Biochemist: The starting design is an antibody Fv against an Ecp2 effector domain-containing protein from Teratosphaeria.

Target: MGIKTIITAITSMTLSGIASGSPVLAERANTTGFWNTNPNQGEQSCYASDYFKKVDYAVYVGYPWQDFGNSGCGKLQDCIEDAAEADGDWKLSEWGCSSYNGYVEGKVVYITFRASLRGHADGINACLTTAFPSVNGFNCPQY

Starting design: VH: QVQLQQSDAELVKPGASVKISCKASGYKSRSGEAHWAKQKPEQGLEWIGYIFRSVDLTKYNEKFKGKATLTADKSSSTAYMQLNSLTSEDSAVYFCKRGKISHWGQGTTLTVSS VL: DIQMTQSPASLSVSVGETVTITCRASENTYYSVAWYQQKQGKSPQLLVYAADILADGVPSRFSGSGSGTQYSLKINSLQSEDFGSYYCQHHNSSLYTFGGGTRLEIK

This is the structural model for those sequences.
Amino acid sequence: MGIKTIITAITSMTLSGIASGSPVLAERANTTGFWNTNPNQGEQSCYASDYFKKVDYAVYVGYPWQDFGNSGCGKLQDCIEDAAEADGDWKLSEWGCSSYNGYVEGKVVYITFRASLRGHADGINACLTTAFPSVNGFNCPQY
Amino acid sequence: QVQLQQSDAELVKPGASVKISCKASGYKSRSGEAHWAKQKPEQGLEWIGYIFRSVDLTKYNEKFKGKATLTADKSSSTAYMQLNSLTSEDSAVYFCKRGKISHWGQGTTLTVSS
Amino acid sequence: DIQMTQSPASLSVSVGETVTITCRASENTYYSVAWYQQKQGKSPQLLVYAADILADGVPSRFSGSGSGTQYSLKINSLQSEDFGSYYCQHHNSSLYTFGGGTRLEIK
Repeated sequence: MGIKTIITAITSMTLSGIASGSPVLAERANTTGFWNTNPNQGEQSCYASDYFKKVDYAVYVGYPWQDFGNSGCGKLQDCIEDAAEADGDWKLSEWGCSSYNGYVEGKVVYITFRASLRGHADGINACLTTAFPSVNGFNCPQY
Repeated sequence: QVQLQQSDAELVKPGASVKISCKASGYKSRSGEAHWAKQKPEQGLEWIGYIFRSVDLTKYNEKFKGKATLTADKSSSTAYMQLNSLTSEDSAVYFCKRGKISHWGQGTTLTVSS
Repeated sequence: DIQMTQSPASLSVSVGETVTITCRASENTYYSVAWYQQKQGKSPQLLVYAADILADGVPSRFSGSGSGTQYSLKINSLQSEDFGSYYCQHHNSSLYTFGGGTRLEIK
């Protein structure tokens, strides 16, 4: 029960264009981004949860799973990890990459991971853009 | 461990261009971001930008857009920074750095004679 | 863009003293602050990252602290090898701004 919940001014820009704001409070781990678990083809959402010095990312991509697959997941993981490798103690964990709901013919790719440090959103977004060239607007939050 | 070796000091005339190199060697020497910083004598460090080679992502401090161009040679693990239209204000030590918070090169001193 | 205001700009102190260097960020950096030591003629060396995590090989007389917009580097019982310049830097944005630096000199 040691969670300090602070309602902060949350400003995020997603493909759906929703921005939100809250009263400024002292300090808090919070989530940002627009959460859409079923984006249309060519759309996406990126959701980030802040927990102290770590950041959990969840990305939903409107892209056919059969066109991405385990090979796409592996290349994406390698790309995101490359940005972190030189910083030593900064690592990815809790990697997940699959068809949303497990369907082989699914229309949504679901990616999750935990960053042990902040400051990697530019690299994450560039890796996602490269991995899904038909999908625009990747804008995972900086934390 | 990764080791960074920068090119030798340069003495150049105003208006010229230079290209400073930063070669990485060692474990996973081709991975990661290559960052660059400037330090004038008796002054602080200034972040120029970085290149993330895996996806050809570059980011620049707005102050250095047009002045600096960052590139990399993936086959040789070498990153480059080109500085254009040099003036005496560009005289400084330039550092390359692998990653956001660790492993610095030895620095390259640039002197632009007026 | 997050600006880092570092103070003091310089200090003259004796071996054995304890010093505190501070950095104020223009907005919340969420603990993403690093501290570097730079000896004259050398490259910077990482001391502390993520506000309070000591880098490998750094003596325990160094410590970092802070949250939000206020961060500090503390050096207990200064040694002769600790004189030089110190810089803070944030690493939670697209720009990796440094503080203006603190020169630590022998009194």

How does it sit?

Structural biologist: Both the structures and the outcomes are computational predictions, not measurements. HC and LC mark the antibody's heavy and light chains, numbered sequentially; unmarked residues are the target's. HC CDR-H2 lies across two helices, around Ala83 and Ala126, while CDR-H3 meets the acidic loop at Asp87. The LC reaches Lys53 and Arg118. This design is our first reference.

Biochemist: What happens with HC Phe52 to Ser and HC Lys100 to Leu?

Structural biologist: Predicted binding is greatly reduced. The phenylalanine packed against both helices, and the lysine hydrogen-bonded to Asp87 and His120. The variant cannot be placed reliably, so any new contacts are unknown.

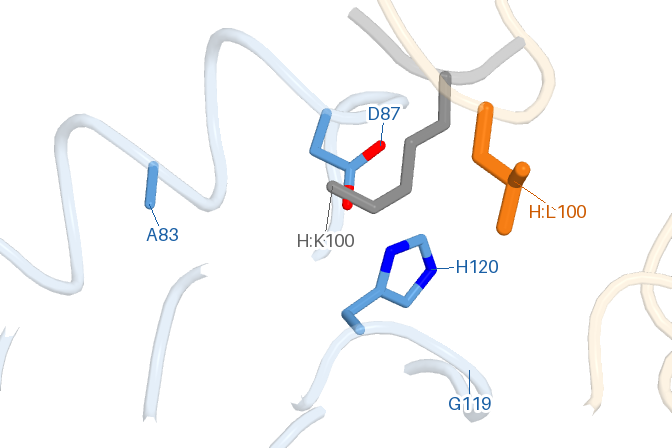
HC Lys100 to Leu near Asp87 and His120, with the old side chain gray, the new one orange and target residues blue. Throughout, dashed lines are the polar contacts of just the one model drawn; the text counts only contacts that most of the models share.

Biochemist: And HC Leu57 to Gly, HC Ile101 to Met and HC Ser102 to Thr?

Structural biologist: That is a far poorer predicted binder, again with uncertain placement. Glycine removes a side chain resting on Asp122 and Ala126, while the other changes may disturb the fit at Asp87.

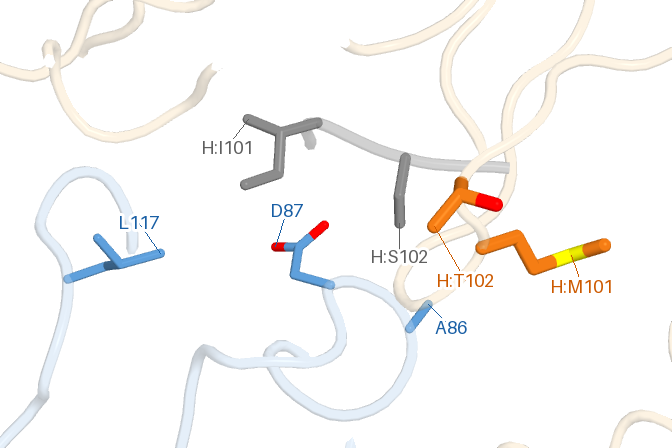
HC Ile101 to Met and HC Ser102 to Thr, laid onto the earlier pose, near Ala86 and Asp87.

Biochemist: HC Gly99 to Pro with LC Tyr31 to Glu?

Structural biologist: The modelled interface deteriorates. The glutamate pairs with Arg118, but the tyrosine's packing on target Phe52 and Lys53 disappears, and the proline finds no consistent partner. Perhaps a salt bridge cannot repay that lost packing.

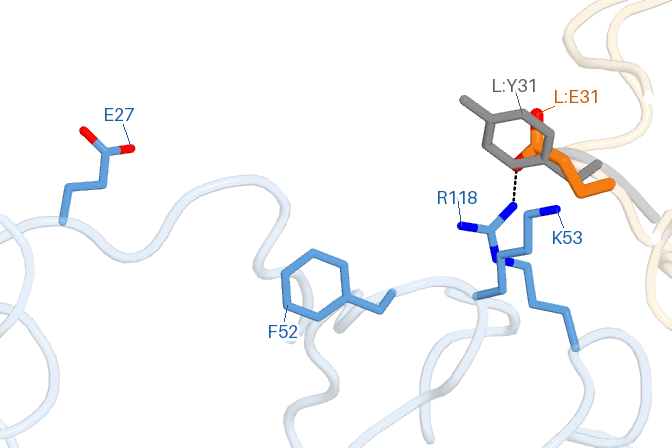
LC Tyr31 to Glu near target Phe52, Lys53 and Arg118.

Biochemist: What about HC Glu33 to Tyr and HC Phe52 to Leu?

Structural biologist: Predicted binding is improved, making this the reference. The glutamate only grazed Ala83; tyrosine hydrogen-bonds to its backbone and packs against it and Glu85. Leucine keeps a smaller footprint, on Asp82 and Ala83. Removing a negative charge plausibly suits this acidic patch, though neither change is tested alone.

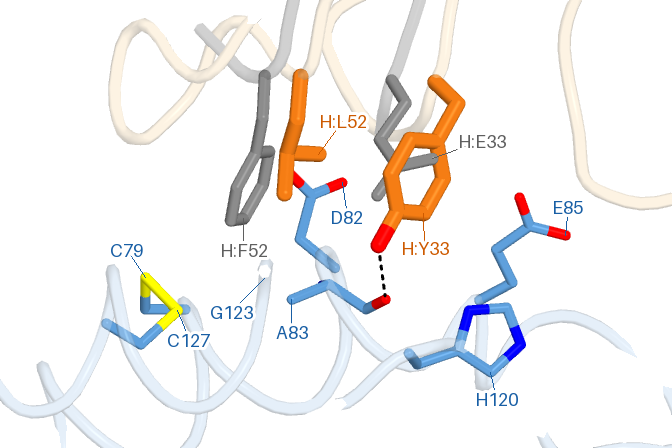
HC Glu33 to Tyr and HC Phe52 to Leu near Asp82, Ala83 and Glu85.

Biochemist: HC Leu52 back to Phe, with HC Lys100 to Pro and LC His91 to Leu?

Structural biologist: This is expected to be a weaker binder. Phenylalanine regains its broad packing, proline rests on Glu85 and His120, and LC Leu91 merely brushes Gln142. The antibody shifts and HC Tyr33 loses its bond to Ala83, which may outweigh the added packing.

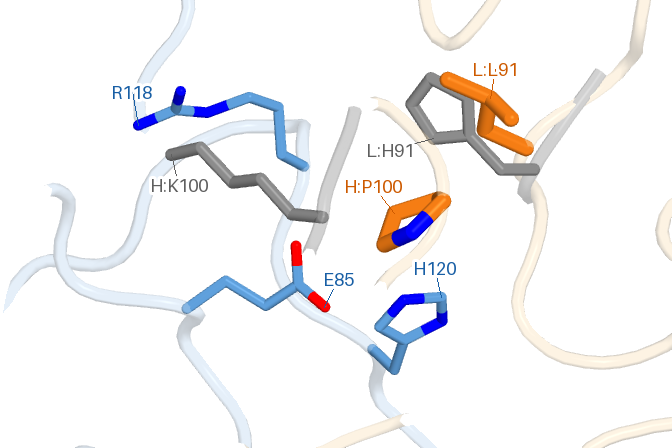
HC Lys100 to Pro and LC His91 to Leu near Glu85, Arg118 and His120, with the old binder laid onto the new pose.

Biochemist: How do HC Val55 to Pro and LC Tyr30 to Gly fare?

Structural biologist: The modelled interface deteriorates sharply. Proline keeps the valine's contacts and adds Cys79, but glycine gives up the tyrosine's packing and backbone bond to Arg118. The pose moves and HC Tyr33 leaves Ala83, so the damage seems to extend beyond the changed sites.

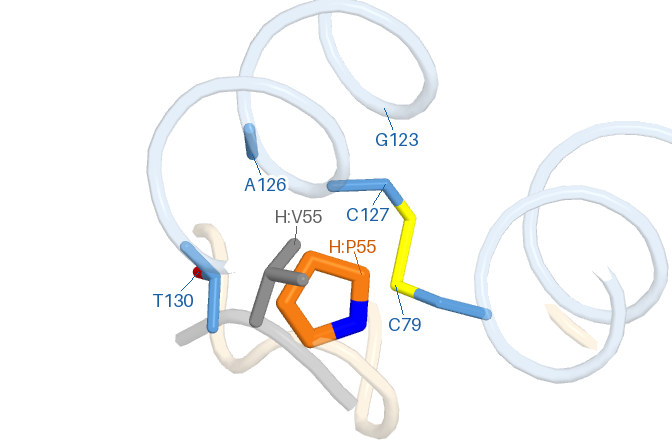
HC Val55 to Pro near Cys79, Ala126 and Cys127.

Biochemist: HC Lys28 to Asn, HC Gly32 to Lys and HC Tyr33 to Leu?

Structural biologist: Predicted binding is essentially unchanged, so the reference stays. HC position 28 makes no lasting contact either way. The new lysine packs on Asp82, and leucine keeps Glu85 but loses Ala83. In a shifted pose, HC Lys100 pairs with Glu81, possibly compensating.

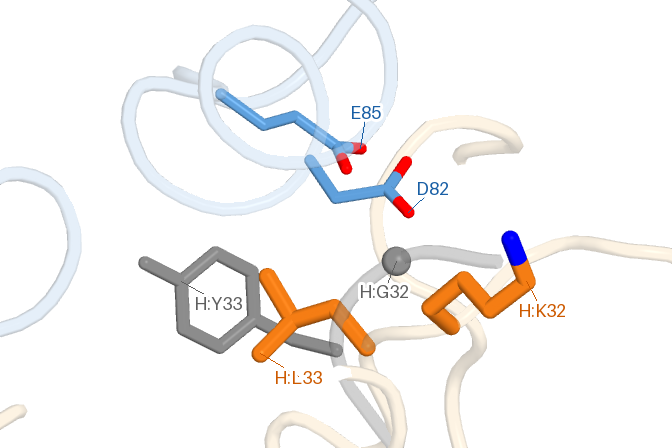
HC Gly32 to Lys and HC Tyr33 to Leu near Asp82 and Glu85, with the old binder laid onto the new pose.

Biochemist: HC Leu57 to Phe, LC Asn92 to Lys and LC Ser93 to Asn?

Structural biologist: The modelled interface is about as good as before, and nothing carries forward. Phenylalanine adds Ala126 to its Asp122 contact, lysine packs on Tyr143, and LC Asn93 stays marginal. LC Ser94 loses its hydrogen bond to Asp122, perhaps cancelling the gains.

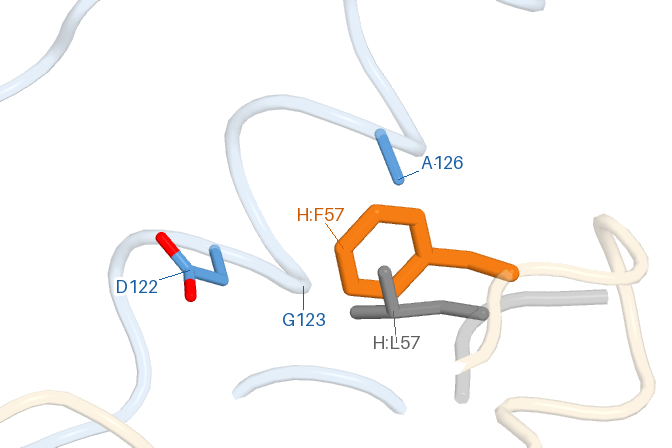
HC Leu57 to Phe near Asp122 and Ala126.

Biochemist: What of HC Lys100 to Pro with LC Asn92 to Tyr?

Structural biologist: It is a better predicted binder and becomes the reference. Proline still packs on Glu85, although the backbone bond there goes. Where asparagine hardly reached the target, tyrosine packs on Arg118, Gln142 and Tyr143, with a backbone bond to Gln142. The large ring probably fills unused space, though proline may share the credit.

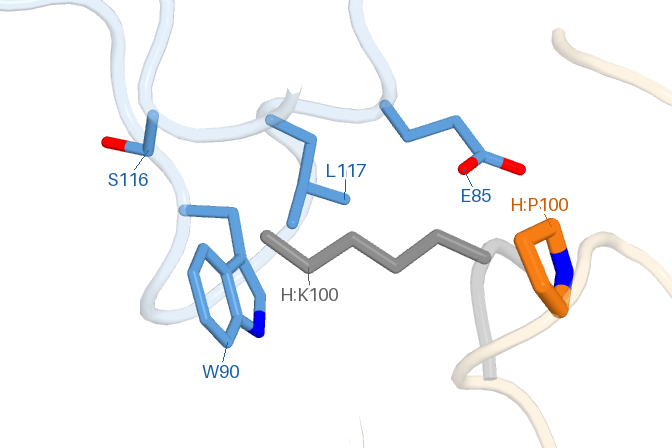
HC Lys100 to Pro near Glu85 and Trp90.

Biochemist: LC Asp52 to Lys and LC Ile53 to Asp?

Structural biologist: Predicted binding is reduced. The salt bridge to target Lys53 passes to the new aspartate, and the lysine packs on target Phe52. LC Tyr92 loses Arg118, however, and a positive charge near Lys53 may be unwelcome.

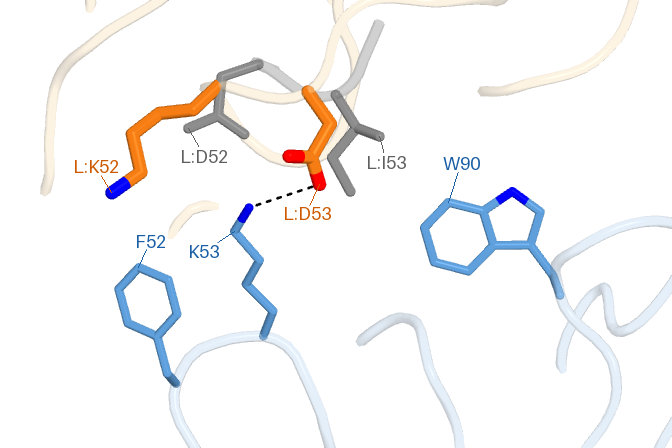
LC Asp52 to Lys and LC Ile53 to Asp near target Phe52 and Lys53.

Biochemist: HC Tyr27 to Phe and HC Lys59 to Gly?

Structural biologist: Expect a much weaker binder. HC position 27 has little contact either way, whereas glycine removes the lysine's packing and salt bridge with Asp122. That lost charge pair is the likelier cause.

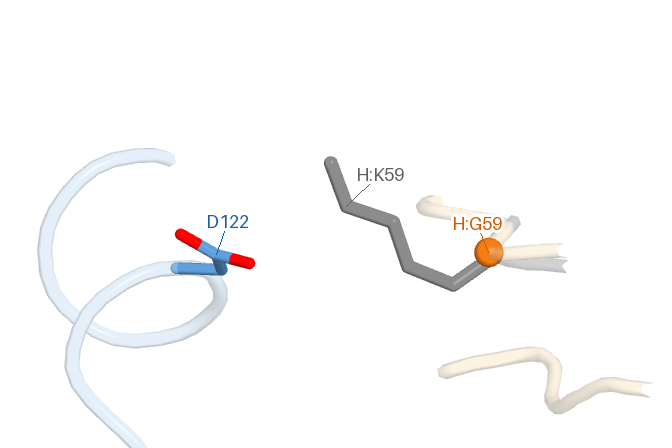
HC Lys59 to Gly near Asp122.

Biochemist: HC Leu57 to Phe, HC Gly99 to Pro and HC Ser102 to Pro?

Structural biologist: The modelled interface improves, and all three join the reference. Phenylalanine again reaches Ala126. Replacing residues with little or no contact, HC Pro99 packs on Glu85 and Ala86, and HC Pro102 on Asp87. HC Arg30 also gains salt bridges to Asp82 and Glu85. Prolines may stiffen CDR-H3 in a fitting shape, but two of these changes appeared earlier without a gain, so context seems to matter.

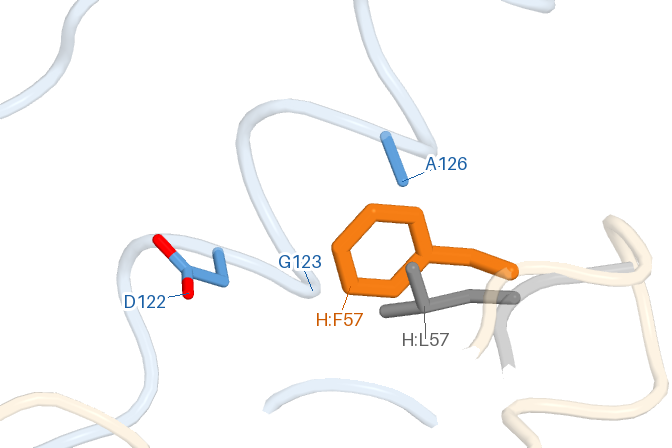
HC Leu57 to Phe near Asp122, Gly123 and Ala126.

Biochemist: HC Pro100 to Asn with LC Tyr92 to Gln?

Structural biologist: This is a poorer predicted binder. Asparagine keeps Trp90 and hydrogen-bonds to Glu85, but loses the proline's backbone bond to Gly88. Glutamine only skims Tyr143, where tyrosine packed. Packing on Asp87 also recedes, suggesting a looser CDR-H3 fit.

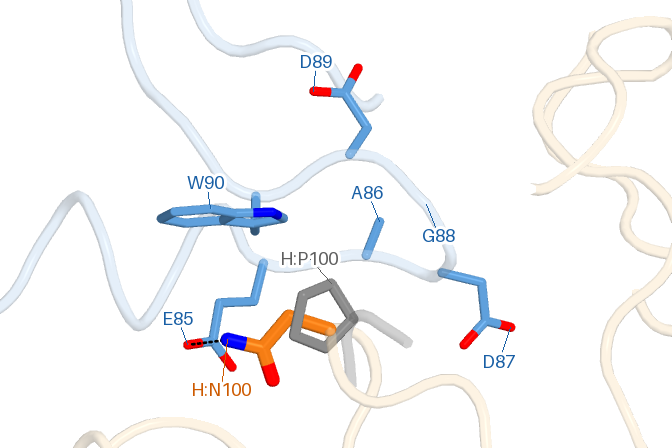
HC Pro100 to Asn near Glu85, Gly88 and Trp90.

Biochemist: HC Gly32 to Leu, LC Ser32 to Asn and LC Tyr92 to His?

Structural biologist: Predicted binding is reduced by a wide margin. Asparagine gains packing on Arg118, but histidine scarcely reaches Tyr143 and leucine finds no regular partner. HC Tyr33 also loses Ala83, so weakening both chains' contacts may explain the drop.

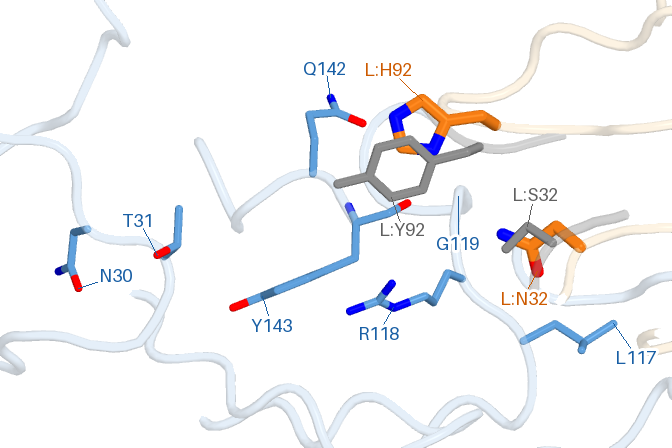
LC Ser32 to Asn and LC Tyr92 to His near Arg118 and Tyr143.

Biochemist: HC Arg30 to Tyr and HC Phe57 to Thr?

Structural biologist: Predicted binding holds about level, and the reference stands. The arginine's bonds to Glu81, Asp82 and Glu85 vanish, and threonine keeps Ala126 but not Asp122. New hydrogen bonds from HC Ser31 and HC Ser54 to Asp82 may make up the difference.

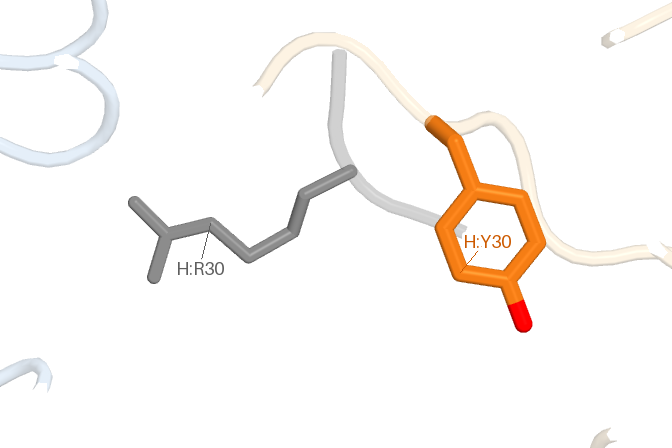
HC Arg30 to Tyr, with the old binder laid onto the new pose and no target residue close enough to draw.

Biochemist: HC Tyr33 to Phe and LC Tyr49 to Arg?

Structural biologist: The modelled interface deteriorates badly. Phenylalanine, lacking the hydroxyl, loses the bond to Ala83 and most of the packing. Arginine pairs with Asp89 but gives up the tyrosine's contacts with Asp87 and Gly88. Charge alone apparently cannot replace that fit, though either change could be responsible.

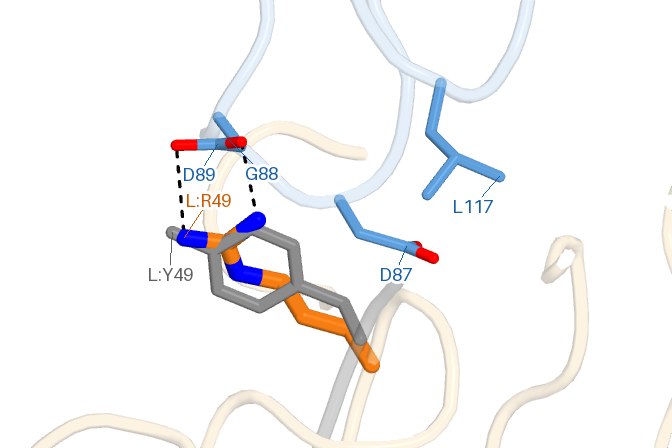
LC Tyr49 to Arg near Asp87, Gly88 and Asp89.

Biochemist: LC Tyr49 to Gln, LC His91 to Tyr and LC Tyr92 to Leu?

Structural biologist: It is expected to be a weaker binder. Glutamine retains only packing on Gly88. The new tyrosine keeps Leu117 but loses the histidine's bond to the Arg118 backbone, while leucine still meets Tyr143. The lost backbone bonds plausibly contribute.

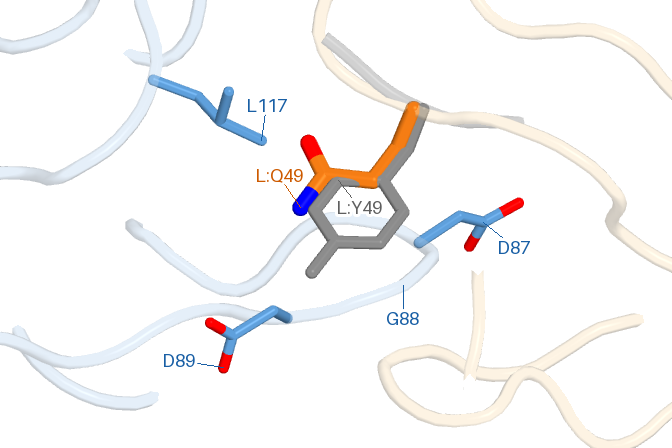
LC Tyr49 to Gln near Asp87, Gly88 and Asp89.

Biochemist: Which design is best overall?

Structural biologist: The one with HC Tyr33, HC Leu52, HC Phe57, HC Pro99, HC Pro100, HC Pro102 and LC Tyr92. It is a far better predicted binder than the start, with a confidently modelled interface.

Final design: VH: QVQLQQSDAELVKPGASVKISCKASGYKSRSGYAHWAKQKPEQGLEWIGYILRSVDFTKYNEKFKGKATLTADKSSSTAYMQLNSLTSEDSAVYFCKRPPIPHWGQGTTLTVSS VL: DIQMTQSPASLSVSVGETVTITCRASENTYYSVAWYQQKQGKSPQLLVYAADILADGVPSRFSGSGSGTQYSLKINSLQSEDFGSYYCQHHYSSLYTFGGGTRLEIK

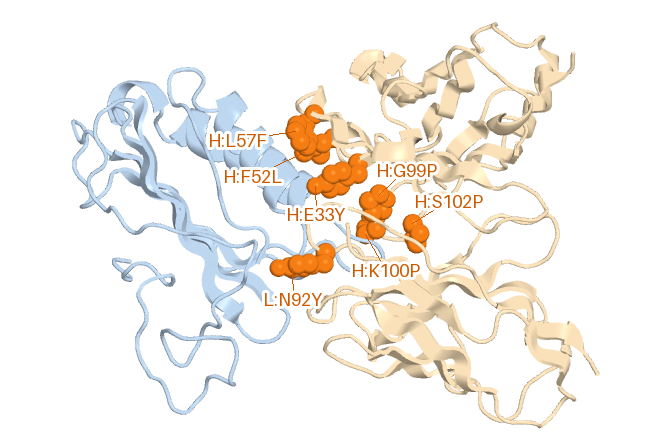
The final complex, with the target pale blue, the binder pale orange and side chains differing from the start as orange spheres.

Biochemist: So what does this target want?

Structural biologist: On the helices, the predictions favor hydrophobic side chains at HC positions 52, 55 and 57, HC Tyr33 bonding to the Ala83 backbone, and a positive HC Lys59 against Asp122. Along the loop from Glu85 to Trp90, they favor prolines at HC positions 99, 100 and 102, together with LC Tyr49. They also favor tyrosines at LC positions 30, 31 and 92 against Arg118, Lys53 and Tyr143, with LC His91 bonding to the Arg118 backbone and LC Asp52 pairing with Lys53.

They argue against cutting contact side chains down to glycine, or trading well-packed tyrosines for salt bridges. Because the changes always come in groups, these preferences are firmer for combinations than for single residues.